Engineer: The target is a cysteine-rich CPCC domain-containing protein from Hyphomonadaceae: MFKRSTCQCCRLPTLLSSDGFEPCTVCGWDDTRLEDGLTPETAREHLLQNGPANQTAETALSNPARMELIAYAMSVLNGHEKLDSALLESLLLADEMAQDF

The starting design is an 85-residue minibinder: HREREIARINAELKRLKMRKLGKYMRVHDLFQQIAAIERAGGDSSGGQARIAQLDNEISVLYRQVLQIKKRIKILREQLRALQSQ

Modelled complex:
Amino acid sequence: MFKRSTCQCCRLPTLLSSDGFEPCTVCGWDDTRLEDGLTPETAREHLLQNGPANQTAETALSNPARMELIAYAMSVLNGHEKLDSALLESLLLADEMAQDF
Amino acid sequence: HREREIARINAELKRLKMRKLGKYMRVHDLFQQIAAIERAGGDSSGGQARIAQLDNEISVLYRQVLQIKKRIKILREQLRALQSQ
Repeated sequence: MFKRSTCQCCRLPTLLSSDGFEPCTVCGWDDTRLEDGLTPETAREHLLQNGPANQTAETALSNPARMELIAYAMSVLNGHEKLDSALLESLLLADEMAQDF
Repeated sequence: HREREIARINAELKRLKMRKLGKYMRVHDLFQQIAAIERAGGDSSGGQARIAQLDNEISVLYRQVLQIKKRIKILREQLRALQSQ
């Protein structure tokens, strides 16, 4: 069965590969953050306190699928919802399909 | 000459983005098929075999999407370099 790889920061199964090719679409973590001295644990604390660094009002207005993905992911991370892998996958897919348009 | 190269890169980016979208649309369709099998009592051995086949196809499509994303990243870097001159 296909499984996404788990992001080190948000610990959600968001990655298409484990090779660090692209940033996590939910929290923005990638391996270049280690060169800046940021650990996944510190980044996760910031994520829980402030939400994802790459979320802006302009981004939310221009991409409803992204807003729904981020809202669900944060509700899971804050303990308000239990992770439903199928729902997360559908939200990730909707976000990916919307990004180029 | 630089303008021609920029136009070539932008045309290739558009083609790759359309291919990527087509693959994501197929993935969406395959997830819908899995959900339909599960609603129809997919706990049979035949239903589980079909779901496994669809899961394998999704895995192939996502690997293809990843390769397209890697090509797009290279082209975006080339485009940025041309536009910063």

Where does it sit?

Analyst: Binder helix 1 lies along the target's helical E89, L93, E96 and M97, reaching D100 and F101 in its tail. Helix 2 meets target loop residues M1, F2, L16, D19, F21 and E22. All structures and binding effects here are computed estimates, not measurements.

Engineer: Each round swaps binder residues in the baseline, the best design so far. Would Y62→L, in helix 2, make a stronger or weaker candidate?

Analyst: Weaker, the prediction says. Tyrosine touches target F2, L16 and E89, and hydrogen-bonds to E89. Leucine keeps F2 and L16 but loses E89, probably for lack of reach and a hydroxyl.

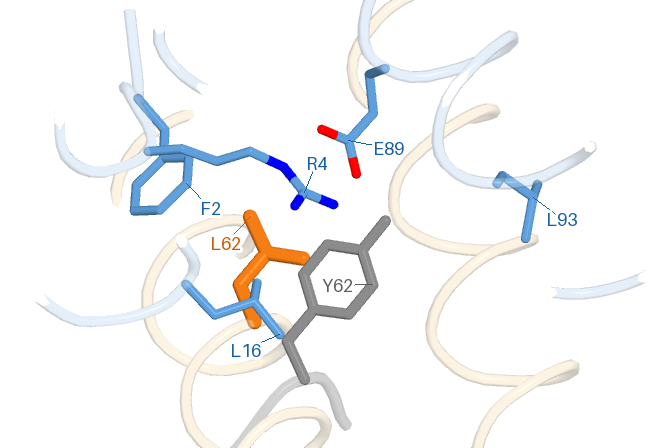
Y62→L near target F2, L16 and E89, with the old side chain gray, the new one orange and target residues blue. Dashes in these pictures mark polar contacts in a single prediction; the discussion ignores those that don't recur across predictions.

Engineer: What's the likely effect of Y62→V?

Analyst: Likely a large loss in binding. No reliable pose emerges, so the cause is uncertain, but valine is shorter still and may leave the tyrosine's space unfilled.

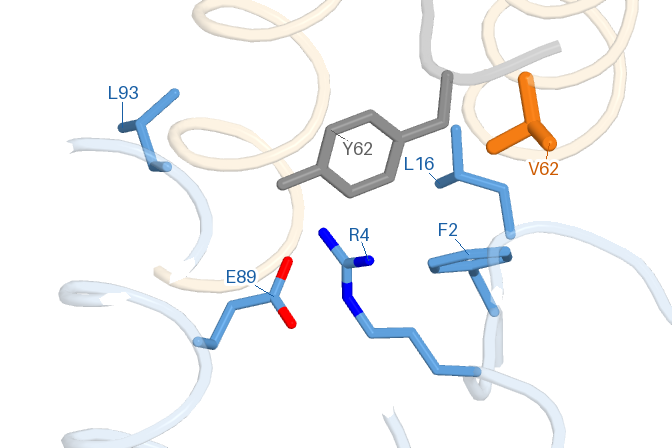
Y62→V near target F2, L16 and E89.

Engineer: Does Y62→N with L66→H, both in helix 2, compromise binding?

Analyst: Yes, it's predicted to. The pose shifts: asparagine trades the tyrosine's contacts for a hydrogen bond to the target's K3 backbone, while histidine leaves target F21 to bond with S17 and D19. Polar bonds apparently don't repay the lost packing, though the swaps can't be separated.

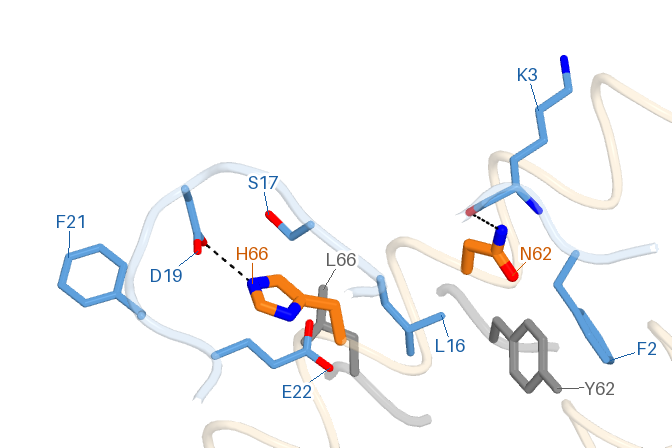
Y62→N and L66→H near target K3, S17, D19 and F21.

Engineer: Does Y62→W with K69→N, also in helix 2, outperform the baseline?

Analyst: No, it's expected to underperform badly, with no trustworthy pose. Tryptophan may be too bulky, and asparagine lacks the charge behind lysine's salt bridges to target E22 and E96. Either could be responsible.

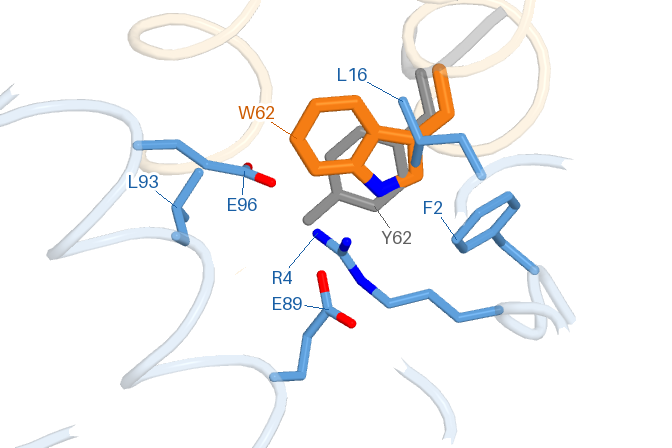
Y62→W near target F2, L16 and E89.

Engineer: Does K73→F, further along helix 2, improve recognition of the target?

Analyst: Yes, predicted recognition improves, and this becomes the baseline. Lysine rests against target F21 without a salt bridge; phenylalanine touches both F21 and T32. A ring plausibly suits this uncharged patch better, though helix 1 contacts also rearrange.

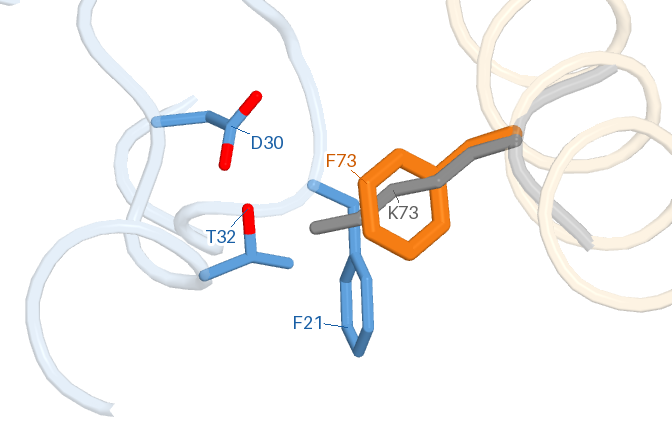
K73→F near target F21 and T32, with the old binder laid onto the new pose.

Engineer: What's the binding verdict on D55→S, in helix 2?

Analyst: Indifferent: no real change is predicted, so the baseline stays. Both side chains only graze target M1, suggesting the charge contributes little.

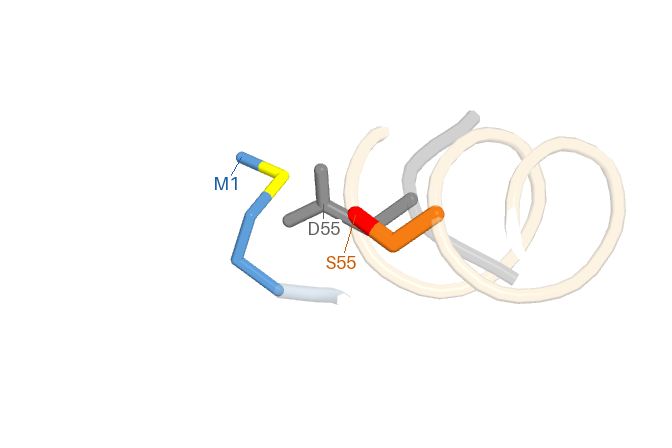
D55→S near target M1.

Engineer: Would S59→V, one turn along, be stronger or weaker?

Analyst: Neither; it looks equivalent in the prediction. Serine touches target F2 and hydrogen-bonds to its backbone. Valine gives up that bond but touches M1 as well as F2, perhaps an even trade.

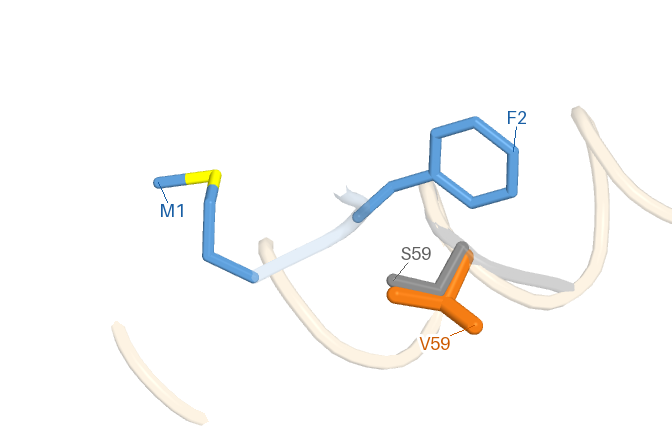
S59→V near target M1 and F2.

Engineer: What's the likely effect of R15→A with Y24→L, in helix 1?

Analyst: Likely no real change, so neither is kept. Position 15 has no lasting target contact either way. Leucine at 24 retains tyrosine's contacts with target L93 and E96 and adds M97, so a ring seems optional there.

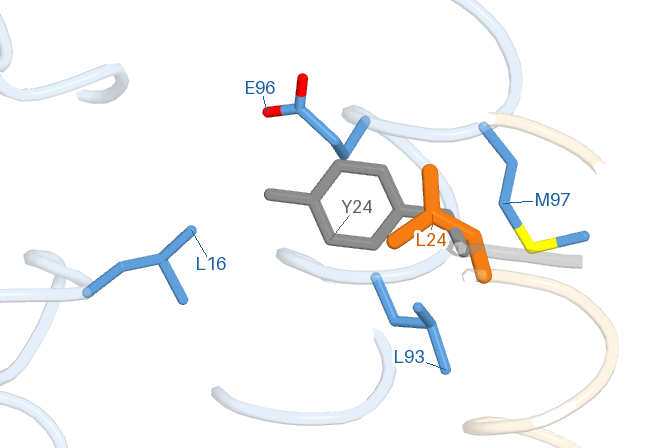
Y24→L near target L93, E96 and M97.

Engineer: Does Y62→L compromise binding now that the baseline carries F73?

Analyst: Yes, the prediction again worsens. Leucine holds target F2 and L16 but drops E89, with no other contacts changing. That strengthens the inference that reaching E89 matters.

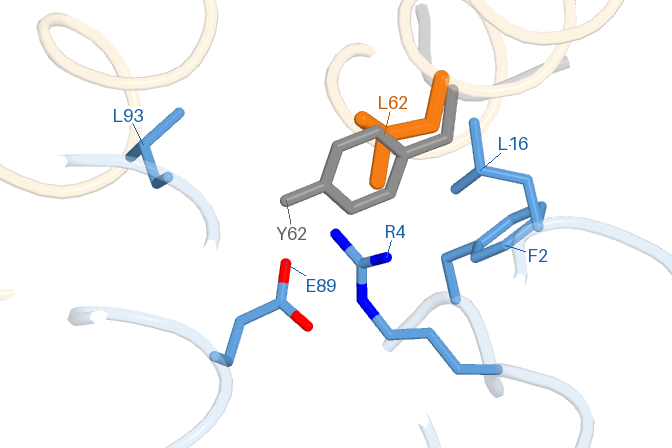
Y62→L near target F2, L16 and E89.

Engineer: Does M25→F with F31→Y, in helix 1, outperform the baseline?

Analyst: Yes, it's predicted to, and both carry forward. Methionine only brushes target M97, whereas phenylalanine settles against it. At 31, tyrosine keeps target E89 and L93, adds M1, and hydrogen-bonds to E89 and the F2 backbone. Binder Y62 also gains a bond to target R4. Packing and bonding could both help; this round can't divide the credit.

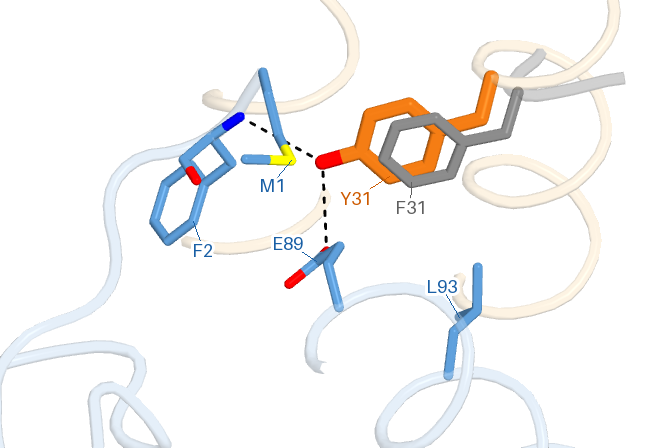
F31→Y near target M1, F2, E89 and L93.

Engineer: Does S59→D improve recognition?

Analyst: No; predicted recognition is unaffected. Aspartate touches target F2 just as serine does, so the position seems tolerant even of charge. Serine stays.

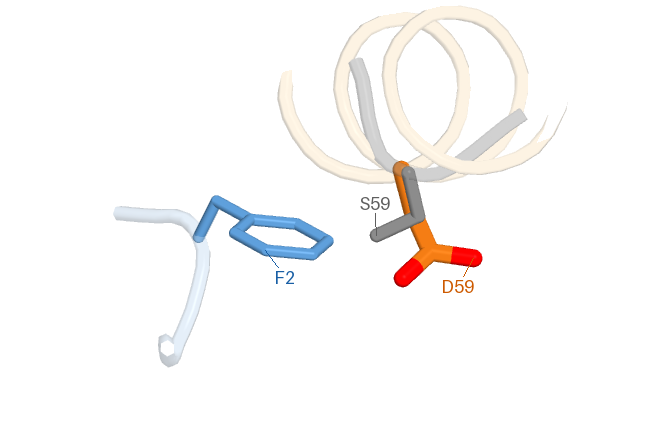
S59→D near target F2.

Engineer: What's the verdict on K17→F, in helix 1?

Analyst: Favorable: stronger predicted binding, and a new baseline. Lysine has no stable contact by this point, while phenylalanine lies against target Q99, D100 and F101. Binder L13 and K14 now meet F101 too, so the ring may help seat the target's tail.

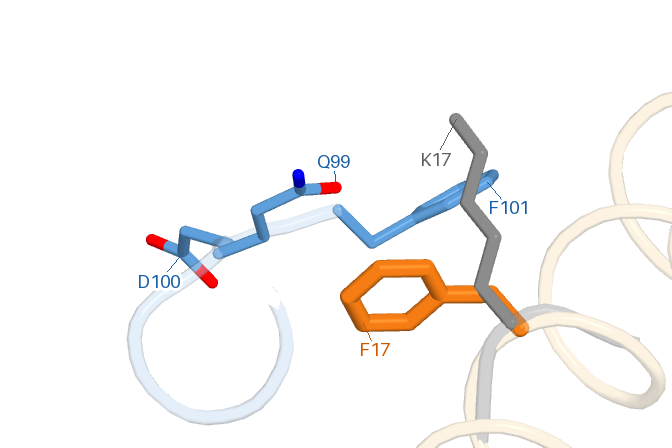
K17→F near target Q99, D100 and F101.

Engineer: Would Y31→W be stronger or weaker?

Analyst: Weaker, by prediction. Tryptophan touches target E89 and S90 but loses M1, L93 and tyrosine's hydrogen bonds. Binder D55 and Y62 also lose their bonds to target M1 and R4. The larger ring probably fits this junction poorly.

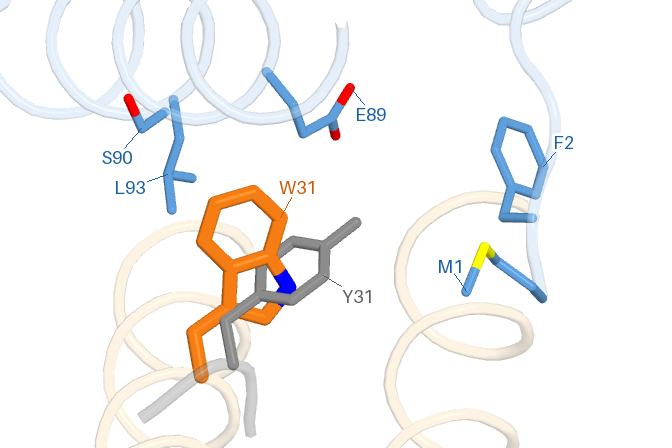
Y31→W near target M1, F2, E89, S90 and L93.

Engineer: What's the likely effect of Y24→L with Y31→F?

Analyst: Likely a loss in binding. Leucine again adds target M97. Phenylalanine keeps target E89 and L93, but loses M1 and the bonds to E89 and the F2 backbone. Since Y24→L looked harmless alongside R15→A, the missing hydroxyl at 31 is the likelier cause.

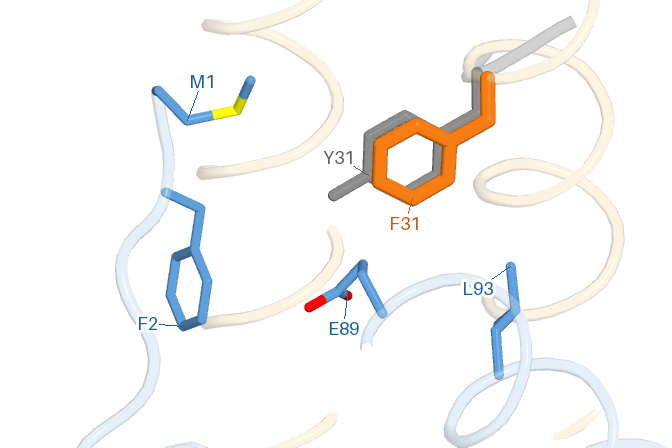
Y31→F near target M1, F2, E89 and L93.

Engineer: Does Y31→F with F73→K compromise binding?

Analyst: Yes, it's expected to. Position 31 sheds the same hydrogen bonds, and lysine at 73 touches target F21 instead of T32, the phenylalanine's partner in this baseline. Both swaps restore starting residues, and either may contribute.

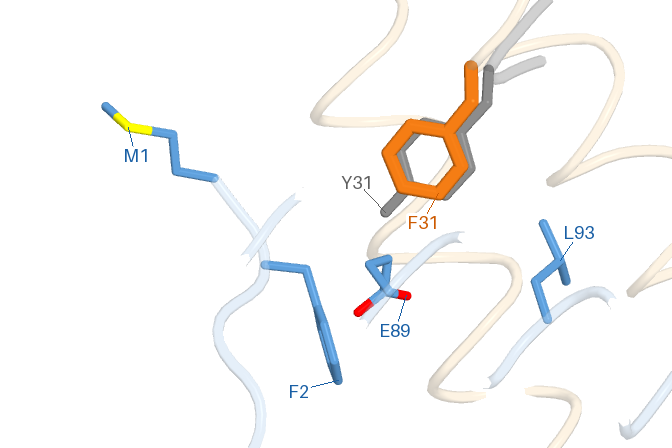
Y31→F near target M1, F2, E89 and L93.

Engineer: Does H28→A, in helix 1, outperform the baseline?

Analyst: No, they're predicted to perform alike, so histidine stays. Alanine still touches target L93 and M97, suggesting the helices sit close enough for a small side chain.

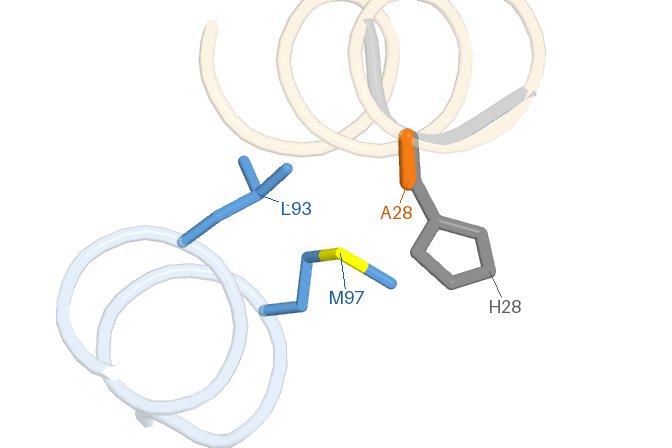
H28→A near target L93 and M97.

Engineer: Does K70→M, in helix 2, improve recognition?

Analyst: No; modelled recognition is unaffected, and lysine stays. Methionine keeps the contact with target F21 but loses the salt bridge to D19. That bridge seems dispensable, perhaps because water competes for both charges.

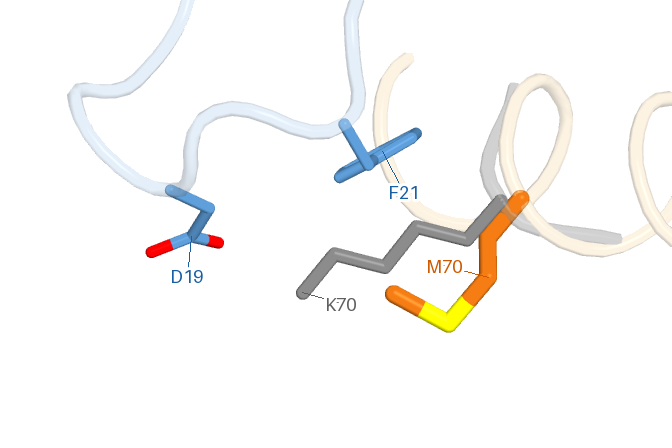
K70→M near target D19 and F21.

Engineer: Which design comes out best overall?

Analyst: The one carrying K17→F, M25→F, F31→Y and K73→F. It's predicted to bind far better than the start, with a confidently modelled interface: HREREIARINAELKRLFMRKLGKYFRVHDLYQQIAAIERAGGDSSGGQARIAQLDNEISVLYRQVLQIKKRIFILREQLRALQSQ

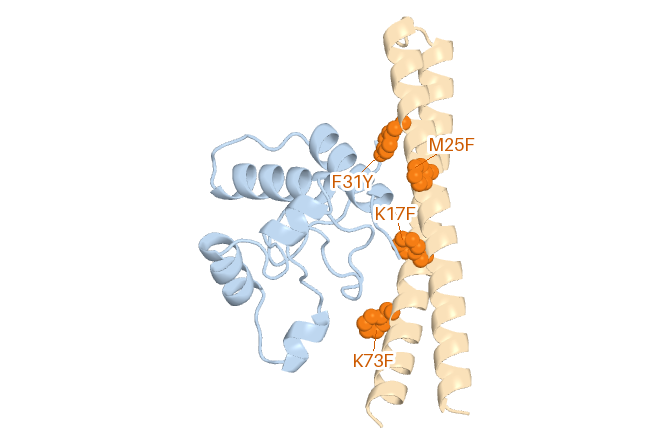
The final complex, target pale blue and binder pale orange, with side chains that differ from the start as orange spheres.

Engineer: So what does this target want from a binder?

Analyst: The predictions favor tyrosines at binder positions 31 and 62, with rings against nonpolar surface and hydrogen bonds to target E89, the F2 backbone and R4. They favor phenylalanine at 17, against the target's tail, and at 73, by target T32. Phenylalanine at 25 fits against target M97, though its own contribution is never isolated. Binder L66 against target F21, and K69 bridging target E22 and E96, look worth keeping, but they change only alongside Y62.

Binder positions 24, 28, 55, 59 and 70 appear to tolerate the alternatives tried, without gain. What the predictions discourage is replacing either key tyrosine, whether with a smaller side chain, a ring without the hydroxyl or a bulkier tryptophan.